Substitutions in a nanobody directed at a DUF433 domain-containing protein

The target was a bacterial DUF433 domain-containing protein, modelled with this sequence: MEDLLNRITLNPDICHGKPTIRNKRYTVDLILDLLTSGMTEQEILEDYPALEREDIFACLAYAARLTRTKTYIKTA

The site comprised helical and loop residues between target K18 and Y48. It mixed acidic side chains (target D29, D33, E43 and D47) with hydrophobic and aromatic ones (target Y26, L30, L34, M39 and Y48), and included the basic target R25 and a run of small residues from target T36 to G38.

The binder was a 116-residue nanobody with three binding loops, CDR1 to CDR3, and started from this sequence: EVQLVESGGGLVQPGRSLTLSCAASGFTVIDYKVGWYRQAPGKQRELVAAIVRENTIEADSVKGRFTISRDNAKNSIYLQMNSLRPEDTALYYCAAKDFIRKTRYWGQGTQVTVSS

In silico complex, binder last:
């Protein structure tokens, strides 16, 4: 879990500081939108070869962490 | 019946522009992940650009040169290709991903050839 979350980056110079994957221009919300649009893990990796399977799980782990704090979200 | 029909391909010189069009029928493009893929001879098909909900994304190889757009009134998807290079030569496919049926639909493709 913690090794996966290390893949999620918050860099103000990338994608306006949105959560991204390993400082690439792939945001967490993009990956989640791909999954909810019905794409499989394999299809995502085929479309985005710079990504790894662990990146997709990192996005899910990040989202799961947010749901555990749903009633309180601290600013930076 | 789901159909995707591409048009706008052709032979162009390097540095020129083309616009590809994809007319969709049998579904509403706003509700699907829609995009453009390309396949050059001897290579695997690769994503060029896609729209999913409010997100658009372009492949690194075309970033800054290609722009995808969606026209909901015409139920159509477009790819504006600027600053074309010989390595952009490929068969370009329009595709849509159906969330409910979990099926990806493909057009027949339109050829883009960039050569002097």
């Amino acid at each position: 879990m913690e090794d996966l979350l290390n893949r999620i980056t918050l860099n103000p110079d990338i994608c306006h500081g949105k959560p991204t994957i390993r400082n690439k221009r792939y945001t967490v919300d993009l990956i989640l939108d791909l999954l909810t649009s019905g794409m499989t893990e394999q299809e995502i990796l085929e479309d985005y070869p710079a990504l790894e399977r662990e990146d997709i799980f990192a996005c899910l782990a990040y989202a799961a962490r947010l749901t555990r704090t749903k009633t309180y979200i601290k600013t930076a | 019946e789901v159909q995707l029909v591409e048009s706008g391909g052709g032979l162009v010189q390097p540095g020129r522009s083309l616009t590809l069009s994809c007319a969709a029928s049998g579904f509403t493009v706003i509700d699907y992940k829609v995009g453009w893929y390309r396949q050059a001879p001897g290579k695997q098909r690769e994503l060029v650009a896609a729209i999913v909900r409010e997100n658009t994304i372009e492949a690194d190889s075309v970033k800054g040169r290609f722009t995808i757009s969606r026209d909901n009134a015409k139920n159509s998807i477009y790819l504006q290709m600027n600053s074309l290079r010989p390595e952009d030569t490929a068969l370009y496919y329009c595709a849509a991903k159906d969330f409910i049926r979990k099926t990806r639909y493909w057009g027949q493709g339109t050829q883009v050839t960039v050569s002097s």

Residues are numbered sequentially along each chain rather than by an antibody scheme, and belong to the binder unless marked as the target's. Every structure and effect on binding described here was predicted by computation, not measured. The starting design could not be placed reliably on the target, and served as the first running best.

Step 1 combined a substitution in each loop. With K33F/I57Y/K97Y, the binder was predicted to bind the target about as tightly as the starting design. The three aromatic side chains produced no well-defined complex, so there were no contacts to interpret, and none was retained.

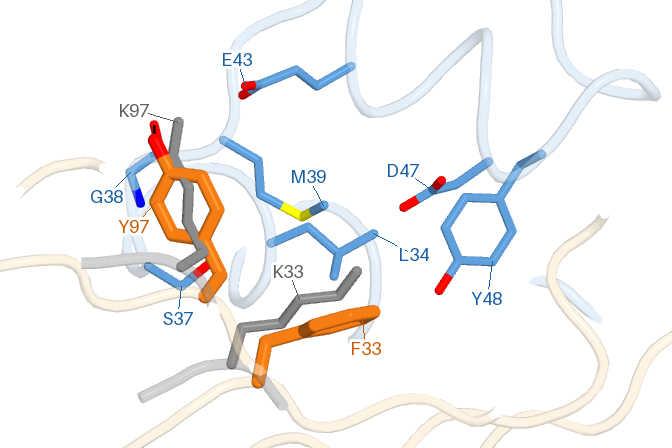
K97Y and K33F near target L34, M39, E43 and D47, with old side chains in gray, new ones in orange and target residues in blue. In every panel, a dashed line is a polar contact in that particular model; the text follows the consensus of the predictions, so the two can differ.

In the R53K/N55Y/I57D variant of step 2, the modelled interaction with the target was roughly unchanged. CDR2 kept a positive charge at position 53 and acquired a ring and an acid, but the binder's placement stayed uncertain. The starting design remained the running best.

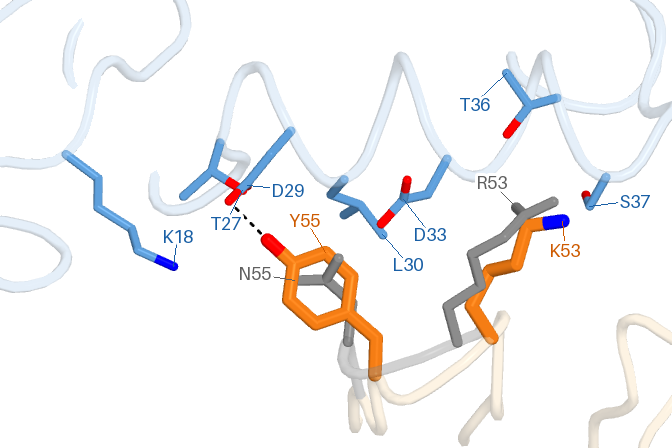
N55Y and R53K near target D29, L30, D33 and T36.

At step 3, the A50I/K97F/R104Y variant's predicted grip on the target was looser than before. It added bulk in CDR2 and exchanged two positive charges in CDR3 for aromatic rings. Neither design docked convincingly, so contacts could not explain the decline, and the variant was dropped.

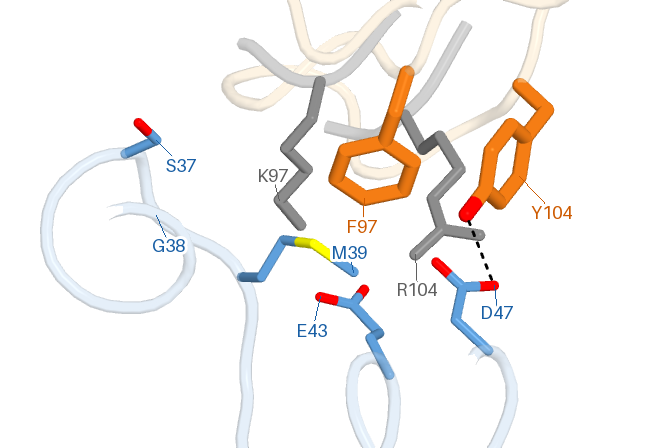
K97F and R104Y near target G38, M39, E43 and D47.

Step 4 tested A50V/N55D, which was expected to bind the target less tightly than the running best. These CDR2 substitutions enlarged a small side chain and turned an amide into an acid. No reliable complex emerged to show which mattered, and both were discarded.

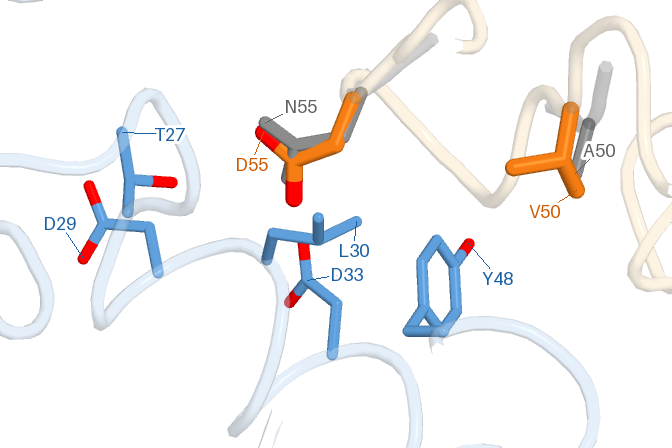
N55D and A50V near target D29, L30, D33 and Y48.

Against the target, the K33G/K97Y/F99G variant of step 5 was predicted to perform better than the starting design, and became the running best. The binder now had a defined placement. Y97 in CDR3 lay against target G38, M39 and E43, and hydrogen-bonded to the target G38 backbone and to target E43, using both its ring and its polar character. G33 in CDR1 made no stable contact, and G99 only grazed target S37 and G38. Because K97Y had brought no gain alongside other substitutions in step 1, removing bulk at positions 33 and 99 may have helped the tyrosine settle.

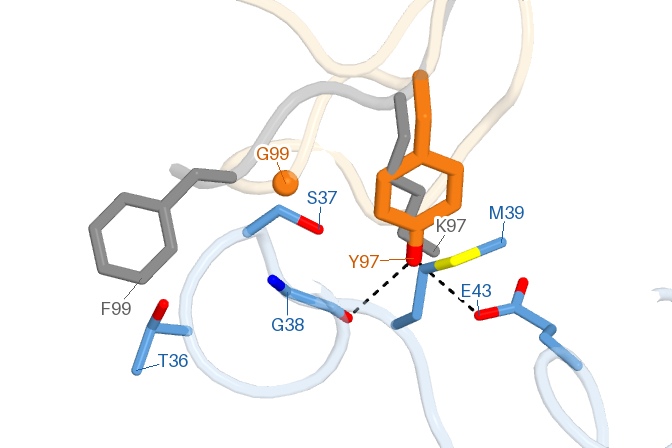
K97Y and F99G near target S37, G38, M39 and E43.

Per the model, A50K/N55S/Y97D in step 6 impaired recognition of the target, and it was rejected. Previously, A50 had brushed target Y48, while N55 had rested on target L30 and hydrogen-bonded to target D33. The variant had no dependable placement. Replacing the Y97 ring with an acid beside target E43 plausibly cost packing and added repulsion, although the other substitutions may have contributed.

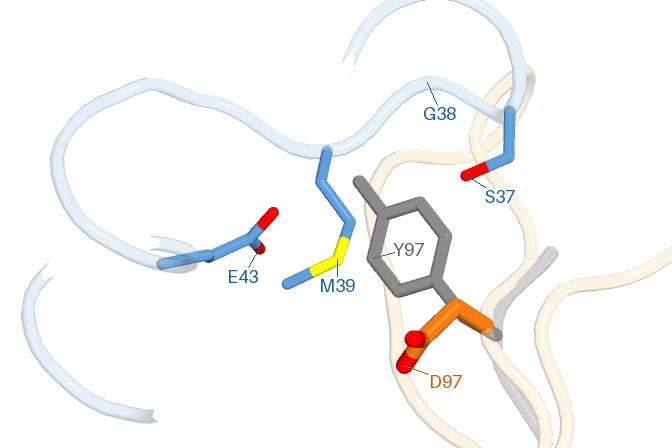
Y97D near target S37, G38, M39 and E43.

With V52M/R104F in step 7, the binder was predicted to bind far less tightly, and the running best stood. V52 in CDR2 had fitted against target D33 and L34, and R104 in CDR3 had formed a salt bridge with target D47. The variant no longer docked reliably. Phenylalanine cannot pair with an acid as arginine does, and methionine may have been too long for the space that valine occupied.

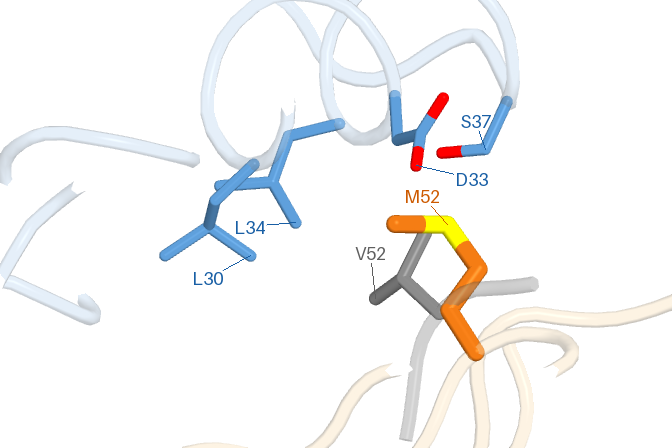
V52M laid onto the earlier design's pose, near target L30, D33, L34 and S37.

In the I57F variant of step 8, the computed interaction with the target was strengthened, and the substitution was carried forward. F57 in CDR2 contacted target Y26, L30 and Y48, just as isoleucine had, but its broad ring probably suited this partly aromatic patch better. Nearby, R53 gained packing against target T36, N55 reached target D29, and the E58 backbone gained a hydrogen bond to target R25. As the only substitution, I57F accounted for the improvement.

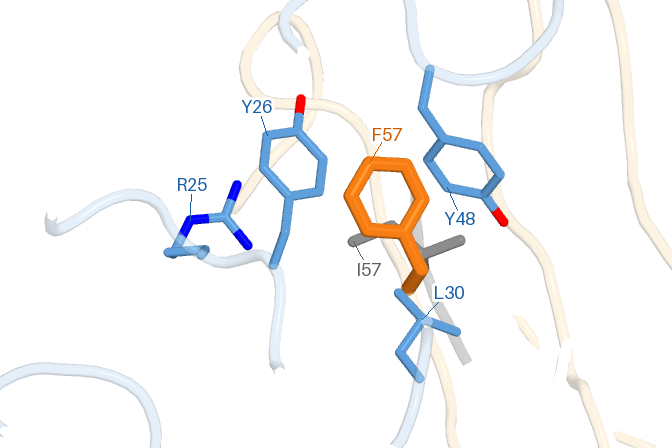
I57F near target R25, Y26, L30 and Y48.

At step 9, the R53G/G99E/K102Q variant's modelled grip was much looser than before, and it was discarded. R53 had formed a salt bridge with target D33, packed against target D33 and T36, and hydrogen-bonded to both. K102 in CDR3 had hydrogen-bonded to the target G38 backbone. The variant's placement was uncertain. Glycine could supply none of the arginine's side-chain contacts, and E99 may have crowded target S37 and G38, but these effects were not separated.

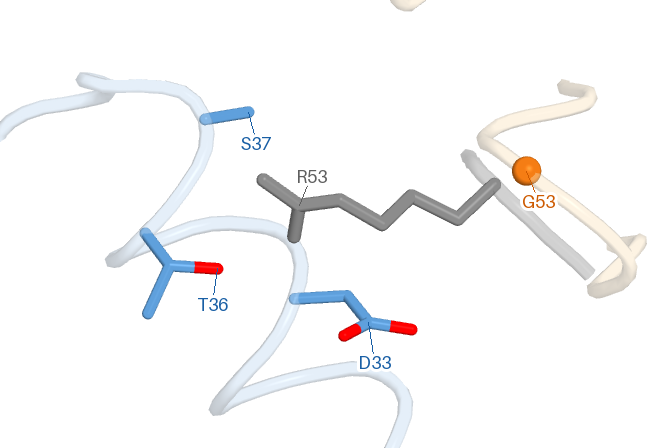
R53G laid onto the earlier design's pose, near target D33, T36 and S37.

Step 10 tested G33N/E58D, which was expected to bind more tightly than the running best and replaced it. N33 hydrogen-bonded to target S37, where glycine had made no lasting contact. D58 kept the backbone hydrogen bond to target R25 and added a salt bridge with it, suggesting that the shorter acid placed its charge better. V52 also reached target L30, while the packing of R53 on target T36 and of N55 on target D29 lapsed. Either substitution could have supplied the gain.

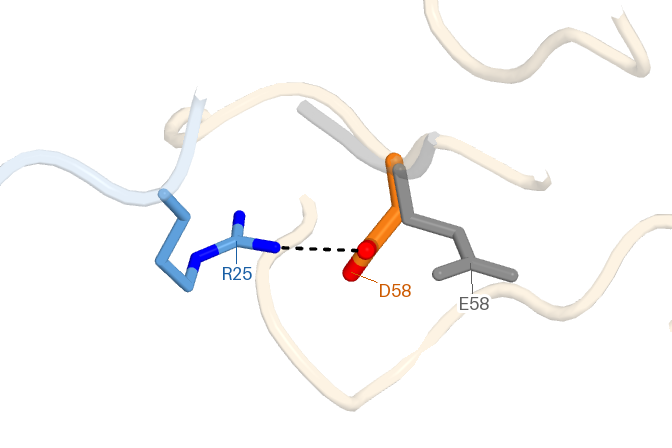
E58D beside target R25.

Against the target, the A50Y/K102T variant of step 11 was predicted to perform worse than the running best, and was not kept. Y50 lay against target L34 and M39, whereas alanine had only brushed target Y48, and R53 gained a hydrogen bond to the target T36 backbone. However, T102 lost the hydrogen bond to target G38, and V52 lost target L30. The added contacts apparently did not make up for these losses.

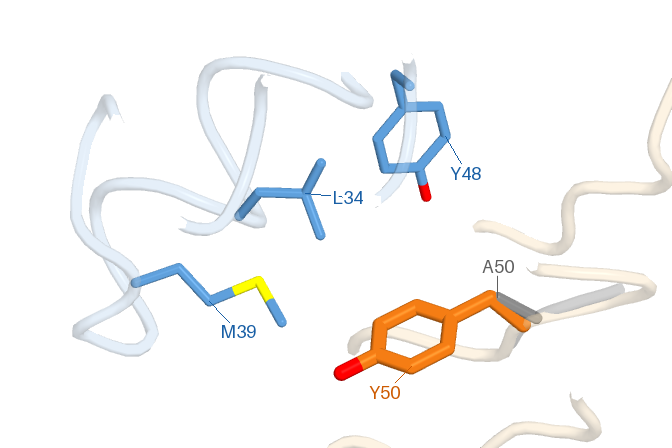
A50Y near target L34, M39 and Y48.

Per the model, V52M/R53K/F57Y in step 12 severely impaired recognition of the target, leaving the running best in place. M52 touched target D33 and S37 but gave up the hydrophobic target L30 and L34. K53 kept the salt bridge with target D33, without arginine's packing there or its hydrogen bond to target T36. Y57 held target Y26 and Y48 but lost target L30, and N33 lost its bond to target S37. Three chemically conservative exchanges thus appeared to erode much of the CDR2 interface together.

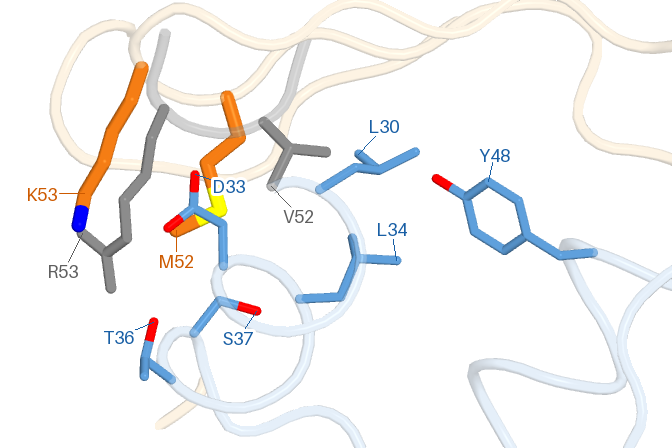
V52M and R53K near target L30, D33, L34, T36 and S37.

With D58Y/K102Y in step 13, the binder was predicted to bind much less tightly, and neither substitution was retained. No trustworthy complex was obtained. Tyrosine could not reproduce the salt bridge between D58 and target R25, and a rigid ring may have been a poor replacement for the flexible lysine that reached the target G38 backbone.

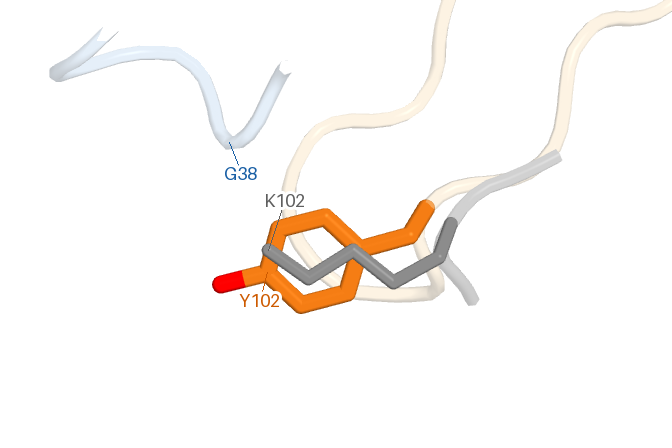
K102Y laid onto the earlier design's pose, beside target G38.

In the R53H/G99L variant of step 14, the modelled interaction was greatly weakened, and the variant was set aside. H53 still lay against target D33 but, being shorter and mostly uncharged, made neither the salt bridge nor the hydrogen bond to target T36. L99 pressed against target S37 and G38, while K102 lost its bond to target G38 and N55 lost target L30. Bulk at position 99 may therefore have displaced a useful neighbour.

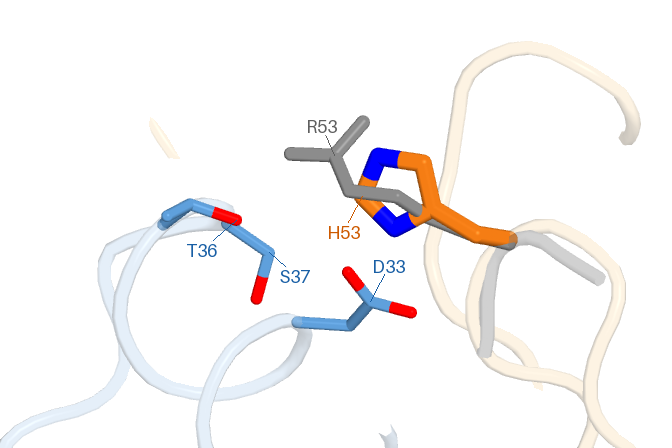
R53H near target D33, T36 and S37.

At step 15, the V34L/E54T/T56L variant's predicted grip was tighter than before, and it became the running best. Position 34 in CDR1 and positions 54 and 56 in CDR2 made no persistent target contact before or after. R53 gained a hydrogen bond to the target T36 backbone, but contacts otherwise left the result unexplained. Altered loop shape, or the removal of a negative charge near an acidic site, may have helped.

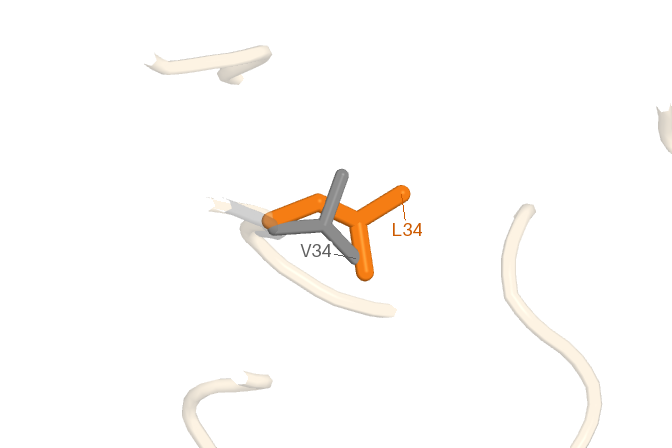
V34L, with no target residue close enough to be drawn.

Step 16 tested R53G/F57V/G99L, which was expected to bind far less tightly than the running best and was rejected. G53 scarcely reached target D33, losing the salt bridge and the hydrogen bonds to target T36. V57 contacted target Y26 and L30, whereas phenylalanine had spanned target Y26 and Y48. L99 and Y97 now leaned on target S37, but Y97 stopped packing against target E43 and N55 lost its bond to target D33. K102 also lost target G38, as in step 14, again suggesting interference from L99.

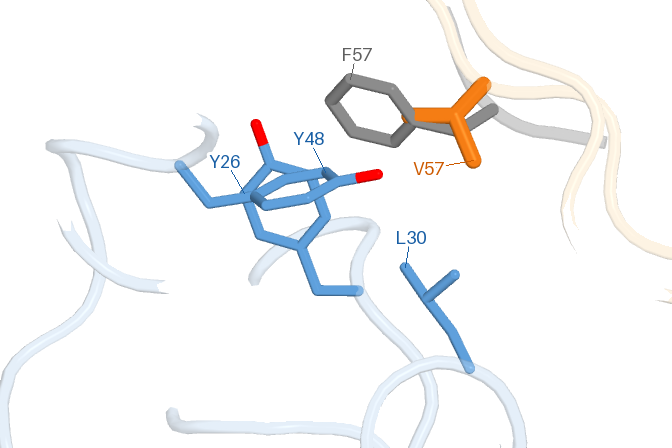
F57V near target Y26, L30 and Y48.

Against the target, the K102R variant of step 17 was predicted to perform on par with the running best, and lysine was kept. Arginine only skimmed target G38 and T40, without the backbone hydrogen bond. That bond therefore seemed dispensable, at least while a long, positive side chain remained, and its loss alone was unlikely to explain the earlier declines.

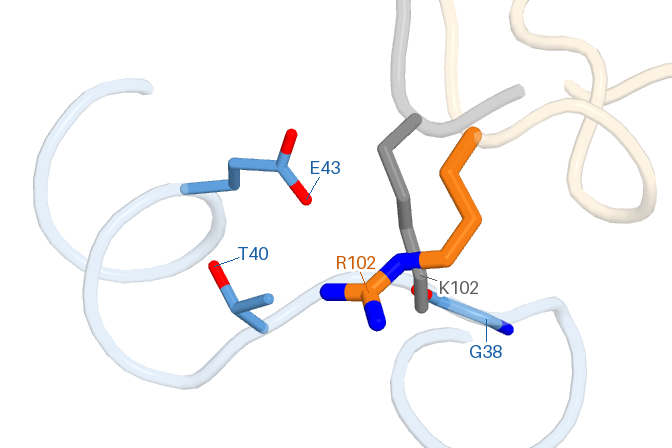
K102R near target G38, T40 and E43.

Per the model, A50V/V52I in step 18 left recognition of the target about the same, and the running best was unchanged. Like alanine, V50 made only glancing contact with target Y48. I52 held target D33 and L34 but not target L30, and R53 lost its bond to the target T36 backbone. Slightly larger, branched side chains appeared to be tolerated without benefit.

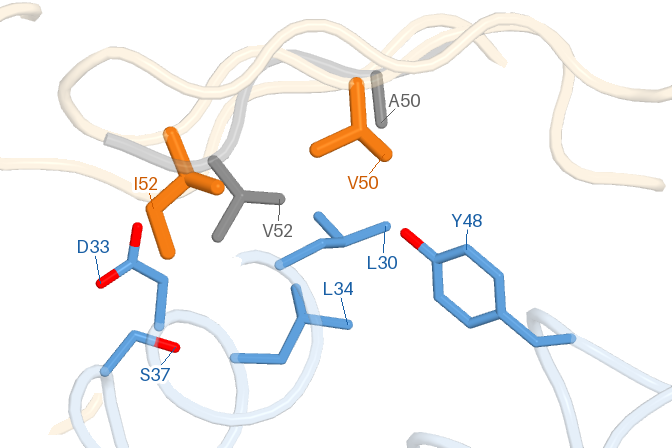
V52I and A50V near target L30, D33, L34 and Y48.

With N33R/L56I/K102L in step 19, the binder was predicted to bind far less tightly, and the variant was dropped. R33 exchanged the hydrogen bond to target S37 for packing against target L34 and M39, a salt bridge with target D47 and a hydrogen bond to target Y48. I56 made no lasting contact, L102 no longer bonded to target G38, and V52 lost target L30. Given the arginine's new interactions, contacts did not readily explain so large a decline. Crowding at position 33 or the lost charge at position 102 may have contributed.

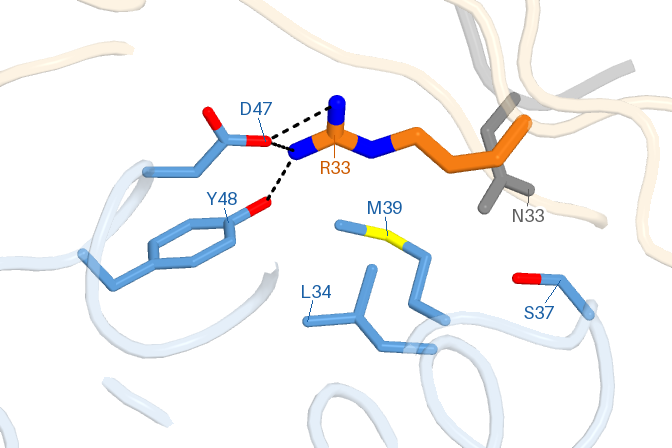
N33R near target L34, S37, M39, D47 and Y48.

The best design overall was that of step 15, which differed from the start by K33N/V34L/E54T/T56L/I57F/E58D/K97Y/F99G. It was predicted to bind far better than the starting design, with moderate confidence in the modelled interface. Its sequence was: EVQLVESGGGLVQPGRSLTLSCAASGFTVIDYNLGWYRQAPGKQRELVAAIVRTNLFDADSVKGRFTISRDNAKNSIYLQMNSLRPEDTALYYCAAYDGIRKTRYWGQGTQVTVSS

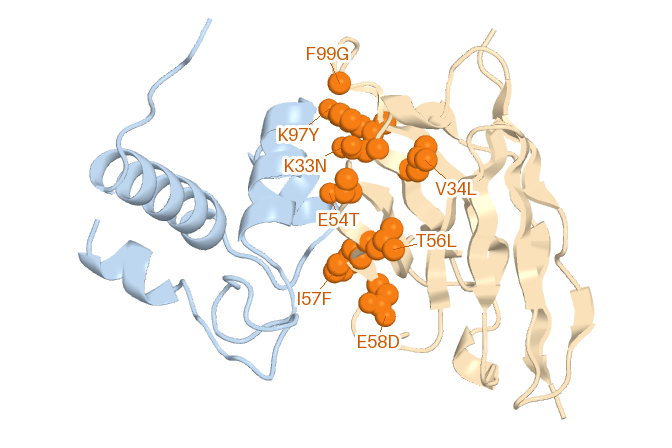
The whole final complex, with the target in pale blue, the binder in pale orange and side chains that differ from the start as orange spheres.

Overall, the predictions favored a binder that covered the target's hydrophobic patch with CDR2 and paired with the charges around it. The patch suited a compact, branched residue at position 52 against target L30 and L34, and phenylalanine at 57 against target Y26 and Y48. Around it, the favored residues were arginine at 53 for target D33 and T36, asparagine at 55 for target D33, aspartate at 58 for target R25, and asparagine at 33 for target S37. In CDR3, they were tyrosine at 97 over target G38, M39 and E43, glycine at 99, lysine or arginine at 102, and arginine at 104 for target D47. Framework residues, never varied, completed the interface, with Y37 and L47 at target D47 and D60 paired with target R25, although K63 placed a like charge near that arginine.

The predictions disfavored variants that put methionine at 52, arginine at 33, an acid at 97, or leucine or glutamate at 99, and those that gave up the salt bridges at 53, 58 or 104. These substitutions were all tested in combinations, so their individual costs remained uncertain. Added contacts were not enough in themselves: the predictions favored additions that left the existing salt bridges and hydrophobic packing largely in place.